# Mutating a minibinder against a Rosoideae CUE domain-containing protein

A lone tryptophan stands out among the leucines, valines and charged residues of a mostly helical site on the target, a CUE domain-containing protein from Rosoideae. The sequence used may cover only one domain.

Target sequence: MDLQILASVLQESGCDIDATIKSLNELHITEKAKTTGKLPRDNHKPSAVDGTADWVELVIGEMMTATSVDDARARAAKVLQWFQKSIGASFEKENMVLKRAVFVLLQRQKEHEGRSRELKHLKELVAQQQEQLRALEVNNYGLNLHLKQALQCDSNIVPATSFNPDVF

Starting binder, 79 residues: NKIFLLIAAAILGLLAQILADRTTRNFQDIFDDYDDDDDDDDDDDEVIREIIRRIMDPRGDVIESLADRKDELLEKAKS

Here is the predicted structure of the unmutated complex.
């Protein structure tokens, strides 16, 4: 009955939307039967193929067996009432499944965005450390250059200038 | 016999209209229930819309099938 079960179904289905919808519909029916203690009817709503044919056959059968216009009108009212009740129950169940699927997908997206932002922050931190290393390498090169000049000054007749460039 | 075929065609037309009206209301209710205004990721919105479309498409198929059978009955009533 949990969002974790729905999340695991969506995670296992990956990008297969048809499999996800099938699994959510089957899970919703099973979870409802578990919580109510009694199984719902096998045909929870008309399918696109079988449900349409059932309603069409019901309407044609009721009209073709009607004995009068008044009888046909009474039968029509009953079919319309039954259809409205069937739609209401079916839409409520599907809406619950759809809302849960949308909620799970939004939570996964929020988690992905959070990890993406953290990755971006870490990349910026690494870039800062690399810039510090580059600055130290430049300073090290400068110190090596000054060391070379000092060694040249030991064997050279020209003394170093009074200006001292190293301030680290 | 012809009158009953006309009544059956009218009923099928009403079923298709009832289903279309309820499908439109449900579609709006589903979108109204979740807030996606702070999220700029178009890929996530497309996945959600496709899931909703895949669940809603069978309803559209039923509506078209009911309307097609209505027209079938009207043609039978003419002959």
């Amino acid at each position: 009955m949990d969002l974790q079960i729905l999340a695991s179904v969506l995670q296992e289905s990956g990008c297969d939307i048809d499999a996800t919808i099938k699994s959510l519909n089957e899970l919703h029916i099973t979870e409802k039967a578990k919580t109510t203690g009694k199984l719902p009817r096998d045909n929870h709503k008309p399918s696109a193929v079988d449900g349409t044919a059932d309603w069409v056959e019901l309407v044609i059968g009721e009209m073709m067996t009607a004995t009068s216009v008044d009888d046909a009108r009474a039968r029509a009212a009953k079919v319309l009432q039954w259809f409205q009740k069937s739609i209401g129950a079916s839409f409520e169940k599907e809406n619950m499944v759809l809302k849960r699927a949308v909620f799970v997908l939004l939570q996964r997206q929020k988690e992905h965005e959070g990890r993406s932002r953290e990755l971006k922050h870490l990349k910026e931190l690494v870039a800062q450390q690399q810039e510090q290393l580059r600055a130290l390498e430049v300073n090290n090169y400068g110190l090596n250059l000054h060391l070379k000049q000092a060694l040249q000054c030991d064997s050279n007749i020209v003394p170093a200038t009074s200006f001292n460039p190293d301030v680290f | 016999n012809k009158i009953f075929l006309l009544i059956a065609a009218a009923i099928l037309g009403l079923l298709a209209q009832i289903l279309a009206d309820r499908t439109t209301r449900n579609f709006q209710d589903i979108f109204d229930d979740y807030d996606d205004d702070d999220d700029d990721d178009d890929d996530d919105d497309e996945v959600i819309r496709e899931i909703i479309r895949r669940i809603m498409d069978p309803r559209g198929d039923v509506i078209e099938s009911l309307a097609d059978r209505k027209d079938e009955l009207l043609e039978k009533a003419k002959s």

Every structure and binding outcome here is computed, with no experimental measurement behind it. Each design is compared with the parent sequence, the best one so far, and all mutations are in the binder. The starting binder has no reliably predicted position on the target.

## Leu5 to Arg

Leu5, in the binder's first helix, has no dependable contacts. Were it to become Arg, the predicted result would be a loss of binding. The binder still finds no settled position, so contacts cannot explain the drop.

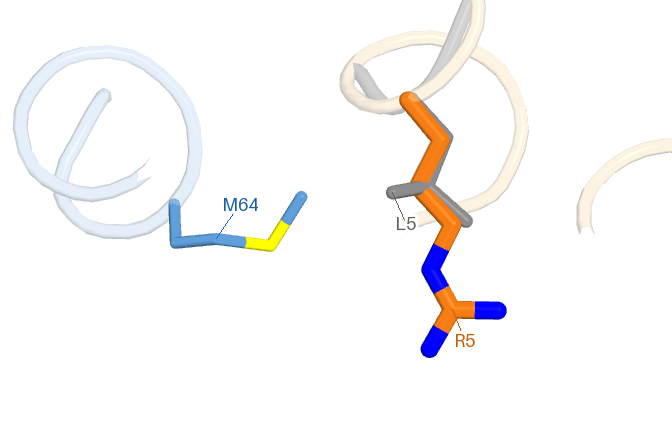
Leu5 to Arg beside target Met64, with the old side chain gray, the new one orange and target residues blue. These views use one predicted model apiece and draw its polar contacts as dashes; the text counts only contacts that most of the models share.

## Leu12 to Asp

Leu12 lies further along that helix, also without a known partner. Asp here weakens modelled binding. The pose stays uncertain, though a charge would be costly if this position needs burying.

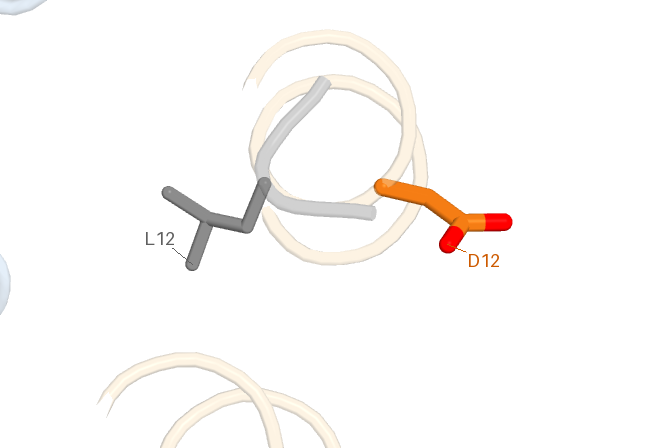
Leu12 to Asp, with no target residue close enough to draw.

## Leu19 to Gln, Glu50 to Asp and Ile55 to Leu

Leu19 is in the first helix, and Glu50 and Ile55 are in the second, all without defined contacts. The variant with Gln19, Asp50 and Leu55 is expected to lose affinity. No clear pose emerges, and the three effects cannot be separated.

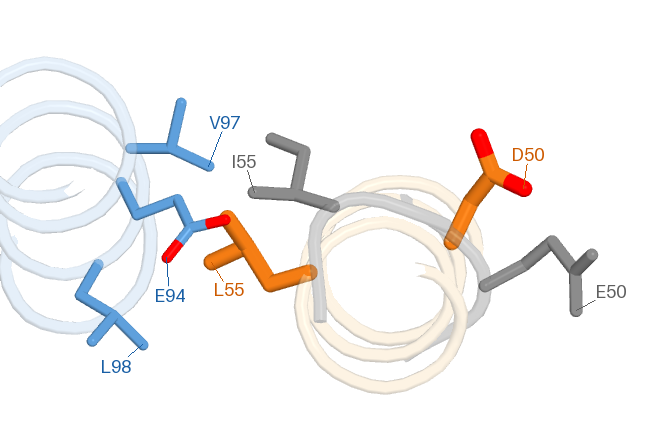
Ile55 to Leu and Glu50 to Asp, with target Glu94, Val97 and Leu98.

## Leu12 to Gly

Here Leu12, still without an assigned partner, loses its side chain altogether. Gly makes the binder bind worse in the model, and its placement remains unresolved. Both Gly and Asp remove hydrophobic bulk and favor helix less than Leu, so either property could matter.

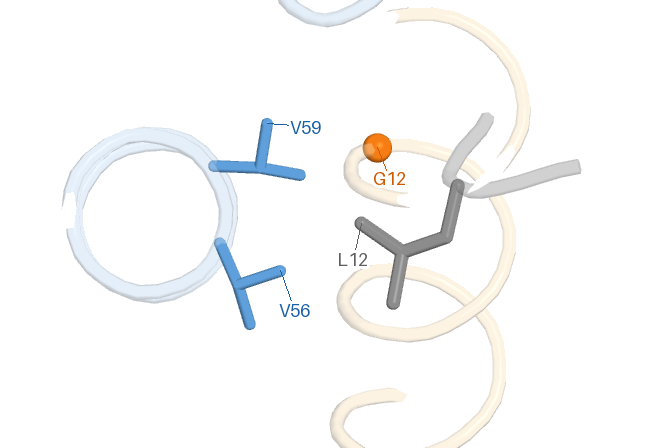
Leu12 to Gly, with target Val56 and Val59.

## Leu14 to Glu

The binder is changed at Leu14, a first-helix residue with no established contacts, to Glu. What follows for predicted binding is little net effect. Since neither version docks convincingly, this says little about tolerance for charge.

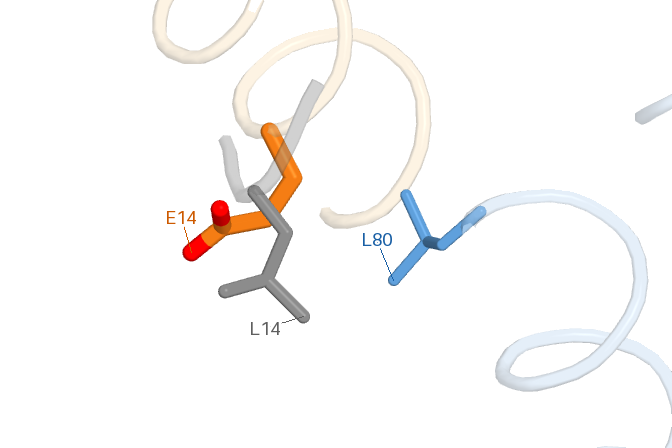
Leu14 to Glu, with target Leu80.

## Ile55 to Val

Ile55 has no firm contacts from the second helix. Were it shortened to Val, computed binding would stay about the same. The chemistry is similar and the pose is still undefined, so the parent sequence is kept.

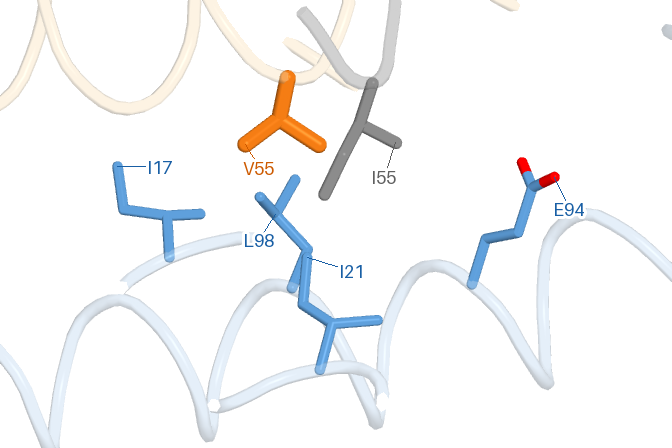
Ile55 to Val, with target Ile17, Ile21, Glu94 and Leu98.

## Leu15 to Arg, Arg54 to Gln and Arg59 to Met

These mutations add a positive charge to the first helix and take two from the second, at positions with no known partners. Together they weaken predicted binding. There is again no trustworthy pose to show why.

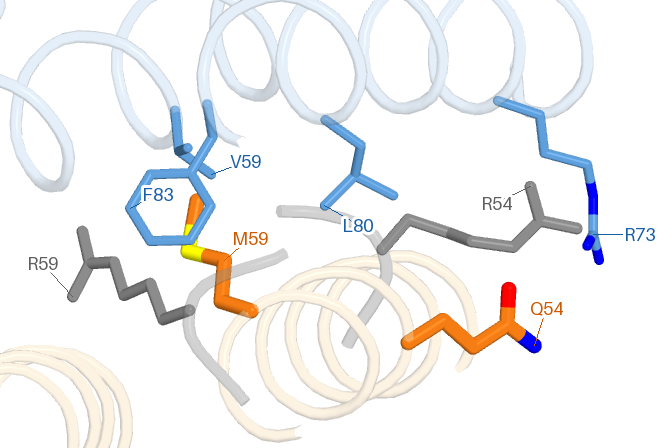
Arg59 to Met and Arg54 to Gln, with target Val59, Arg73, Leu80 and Phe83.

## Ile18 to Thr and Val62 to Leu

Ile18 in the first helix becomes the more polar Thr, and Val62 in the second becomes the larger Leu. Neither has reliable contacts beforehand. The variant is predicted to lose affinity, and its uncertain placement leaves the cause open.

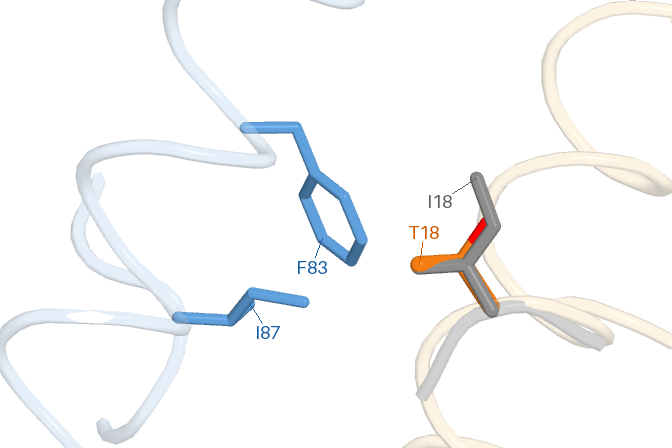
Ile18 to Thr, with target Phe83 and Ile87.

## Leu15 to Met, Gly60 to Val and Val62 to Met

Leu15 in the first helix and Gly60 and Val62 in the second have no defined partners. Changing them to Met, Val and Met makes the binder bind far better in the model, and this design becomes the parent sequence.

A definite pose now appears. Binder Met15 rests against target Trp55, Val59 and Phe83, and binder Met62 against target Ala48, Thr52 and Phe83. Binder Val60 only grazes target Gln129. The flexible methionines plausibly mold to the hydrophobic surface around Phe83, although no mutation can be credited alone.

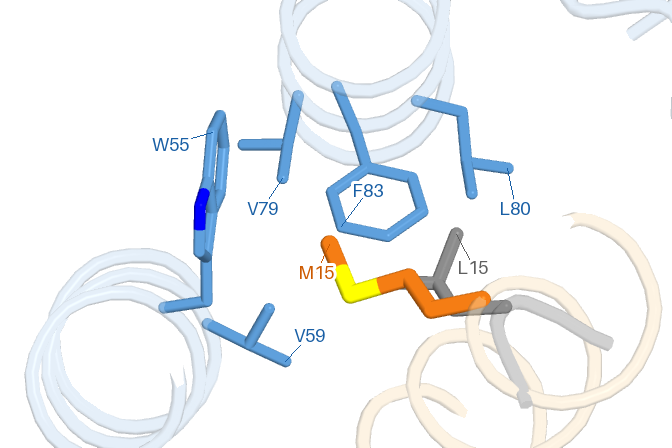
Leu15 to Met, with target Trp55, Val59, Val79, Leu80 and Phe83.

## Leu12 to Gln and Arg22 to His

Binder Leu12 sits against target Val56 and Val59, while binder Arg22 brushes target Gln84, Ile87, Gly88, Phe91 and Asn95. They are changed to Gln and His. What follows for predicted binding is severe impairment.

Gln12 keeps both valine contacts, and His22 meets target Ile87 and Phe91 and hydrogen-bonds to Asn95. However, the pose shifts and binder Leu5 loses target Met64. A polar amide against valines is a plausible cost, consistent with Asp and Gly at position 12, but His22 may contribute.

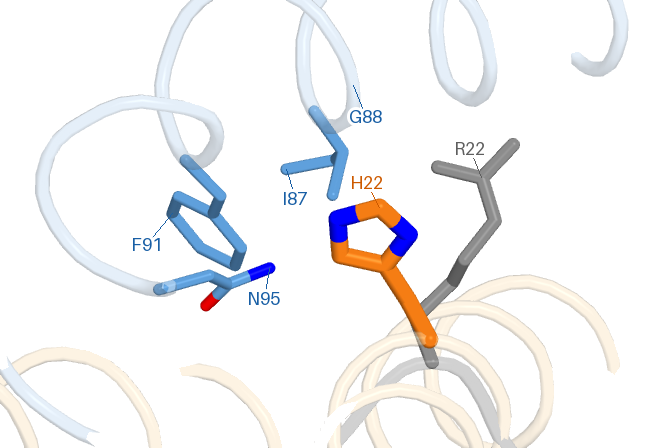
Arg22 to His, with target Ile87, Gly88, Phe91 and Asn95.

## Phe31 to Leu, Met56 to Ile and Leu73 to Lys

Binder Phe31 contacts target Leu119, Leu122 and Lys123. In the second helix, Met56 touches target Leu98 and Leu73 touches target Ile60. Were they to become Leu, Ile and Lys, the expected result would be a large loss of binding. The model can no longer place the binder with confidence, perhaps because several hydrophobic contacts are disturbed at once.

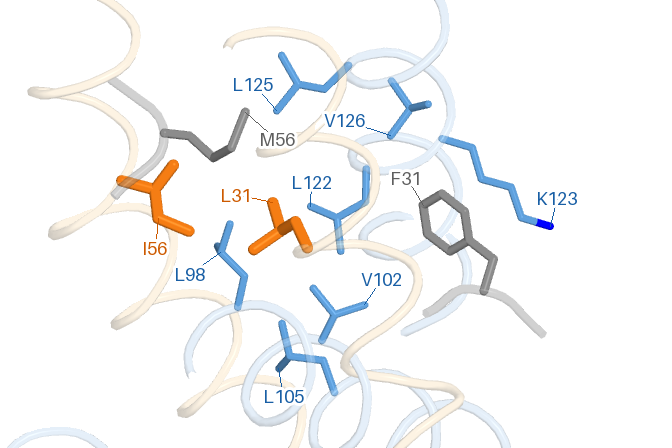
Phe31 to Leu and Met56 to Ile, overlaid on the earlier pose with target Leu98, Val102, Leu105, Leu122, Lys123, Leu125 and Val126.

## Leu19 to Val and Asp38 to Asn

Binder Leu19 lies against target Ile87 and Phe91, and Asp38, in the binder's loop, is near the like charge of target Glu111. Val19 and Asn38 together strengthen predicted binding and are carried forward.

In a shifted pose, Val19 contacts target Phe83 and Phe91, and Asn38 lightly touches target Phe103. Binder Asp41 gives up a backbone hydrogen bond to target Arg108. Relief of charge repulsion, a better fit for the smaller Val, or both could explain the gain.

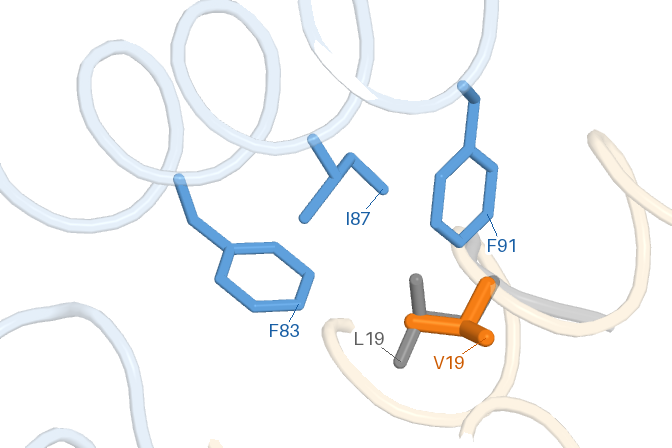
Leu19 to Val, with target Phe83, Ile87 and Phe91.

## Phe27 to Met and Phe31 to Tyr

In the first helix, Phe27 touches target Leu98 and Leu122, and Phe31 touches target Leu106, Leu122, Lys123 and Val126. The variant with Met27 and Tyr31 is expected to keep roughly the affinity of the parent sequence, which stays in place.

Met27 retains only Leu98, and Tyr31 has no steady partner. As the pose moves, binder Phe4 gains target Ala66, which may offset some of the lost packing.

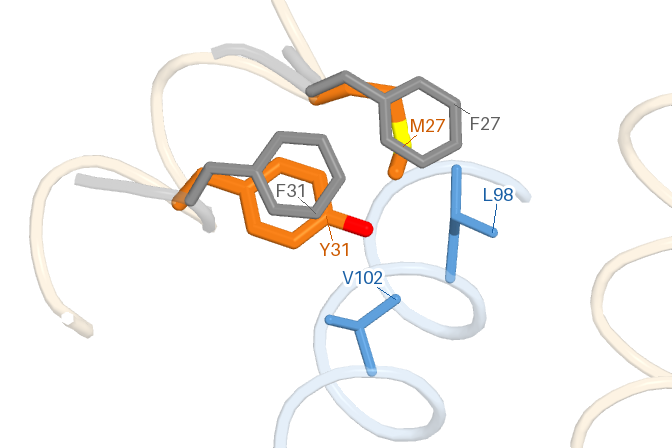
Phe27 to Met and Phe31 to Tyr, with target Leu98 and Val102.

## Asp45 to His

Asp45, early in the second helix, touches target Leu105 and forms a salt bridge with target Arg108. His here makes the binder bind better in the model, and the design becomes the parent sequence.

His45 sits against target Leu105 and Glu118. The pose shifts, binder Asp44 takes over the bridge to Arg108, and binder Ile30 gains target Leu98. Binder Ile48, Ile52 and Ile55 lose target Val104, Ala101 and Val97, respectively. A largely neutral ring probably suits a spot between a leucine and a glutamate better than another acid does.

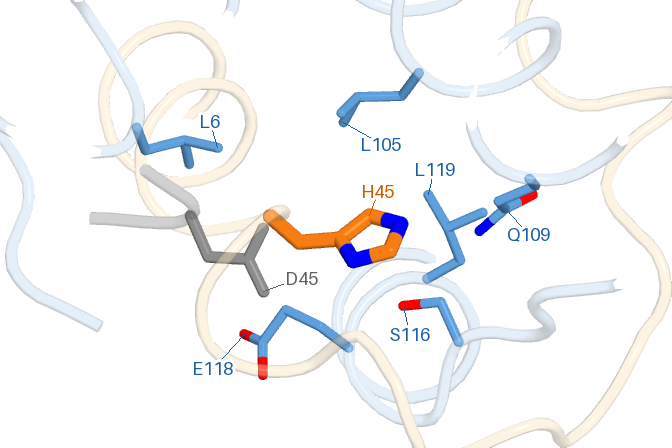
Asp45 to His, with target Leu6, Leu105, Gln109, Ser116, Glu118 and Leu119.

## Phe4 to Leu and Ile11 to Thr

Binder Phe4 contacts target Met63, Ala66, Ser68, Val69 and Ala72, and binder Ile11 contacts target Val59, Met63, Ala76 and Leu80. They are changed to Leu and Thr. What follows for computed binding is essentially no net effect, and neither is kept.

Leu4 only skims its patch, and Thr11 loses Met63. Binder Ile3 gains target Val69 and binder Met62 gains target Thr52, while binder Leu5, Asp44 and His45 lose target Met64, Arg108 and Leu105, respectively. The contacts do not readily explain why so much thinning is tolerated.

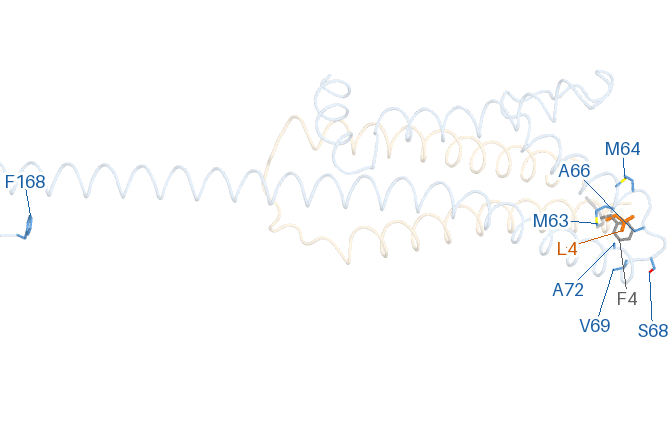
Phe4 to Leu, with target Met63, Met64, Ala66, Ser68, Val69, Ala72 and Phe168.

## Ala8 to Glu, Glu46 to Ser and Arg59 to Lys

Binder Ala8 touches target Met63, and binder Glu46 has no steady partner. Binder Arg59 lies on target Phe91 and forms a salt bridge with Glu94. Were they to become Glu, Ser and Lys, the predicted result would be a steep loss of binding.

Lys59 preserves both interactions and Ser46 stays free, but Glu8 presses against target Val59, Ile60 and Met63. The pose shifts, parting binder Leu5, Ile18 and Phe31 from target Met64, Gln84 and Val102, respectively. A bulky charge in a hydrophobic patch is the likeliest cause, though it is not tested alone.

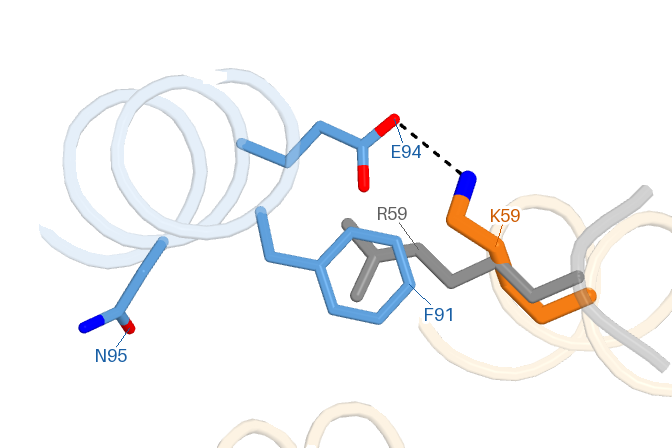
Arg59 to Lys, with target Phe91, Glu94 and Asn95.

## Val19 to Leu and Arg49 to Ile

Binder Val19 contacts target Phe83 and Phe91, and binder Arg49 forms a salt bridge with target Glu118. Leu19 and Ile49 together greatly weaken modelled binding.

Leu19 adds target Ile87, while Ile49 touches Glu118 without balancing its charge. In the shifted pose, binder Ala16 and Asp21 reach target Leu136 and Leu133, binder Gln17 hydrogen-bonds to target Asn140, and binder Ile30 loses target Leu98. The broken salt bridge, extra bulk at position 19, or both may outweigh the new contacts.

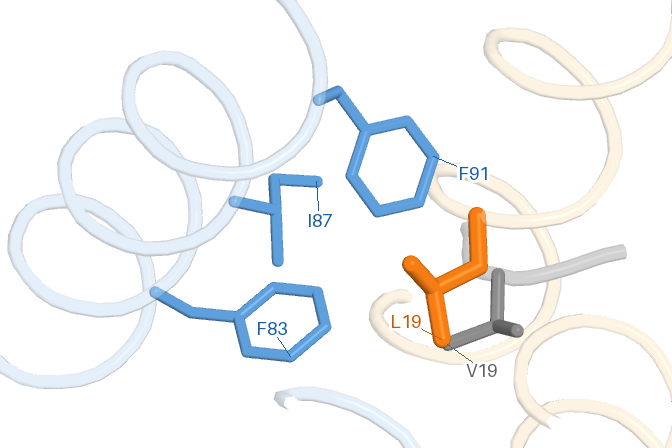
Val19 to Leu, with target Phe83, Ile87 and Phe91.

## The resulting design

The best design overall carries Leu15 to Met, Leu19 to Val, Asp38 to Asn, Asp45 to His, Gly60 to Val and Val62 to Met. It is predicted to bind far better than the starting binder, with a confidently modelled interface.

Final sequence: NKIFLLIAAAILGLMAQIVADRTTRNFQDIFDDYDDDNDDDDDDHEVIREIIRRIMDPRVDMIESLADRKDELLEKAKS

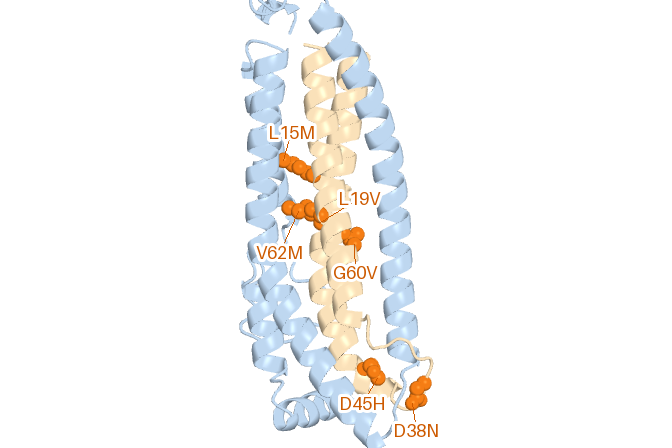
The whole complex, with the target pale blue, the binder pale orange and side chains that differ from the start as orange spheres.

## What this target wants from a binder

The predictions favor a long hydrophobic face. Binder Phe4, Ala8, Ile11 and Leu12 cover the target patch around Val56, Val59 and Met63, while binder Met15, Ile18, Val19 and Met62 gather around target Phe83. Binder Phe27, Ile30, Phe31, Ile48 and Ile52 extend the packing across target Leu98 and Val102. The best-supported choice among these is Leu at 12. Mutations made in groups also point to Ala at 8, Met at 15 and 62, and Val at 19, while positions 4, 11, 27 and 31 show some tolerance.

At the polar parts of the site, the models favor matching charges: binder Asp39 with target Arg117, Asp44 with Arg108, Arg49 with Glu118, and Arg59 with Glu94. They prefer His to Asp at binder position 45, and possibly a neutral residue at 38, where Asn ends up hydrogen-bonding to the target backbone.

The predictions argue against Gly or polar residues at binder position 12 and against Arg at 5. More tentatively, they disfavor a charge at 8 and the removal of Arg49's salt bridge.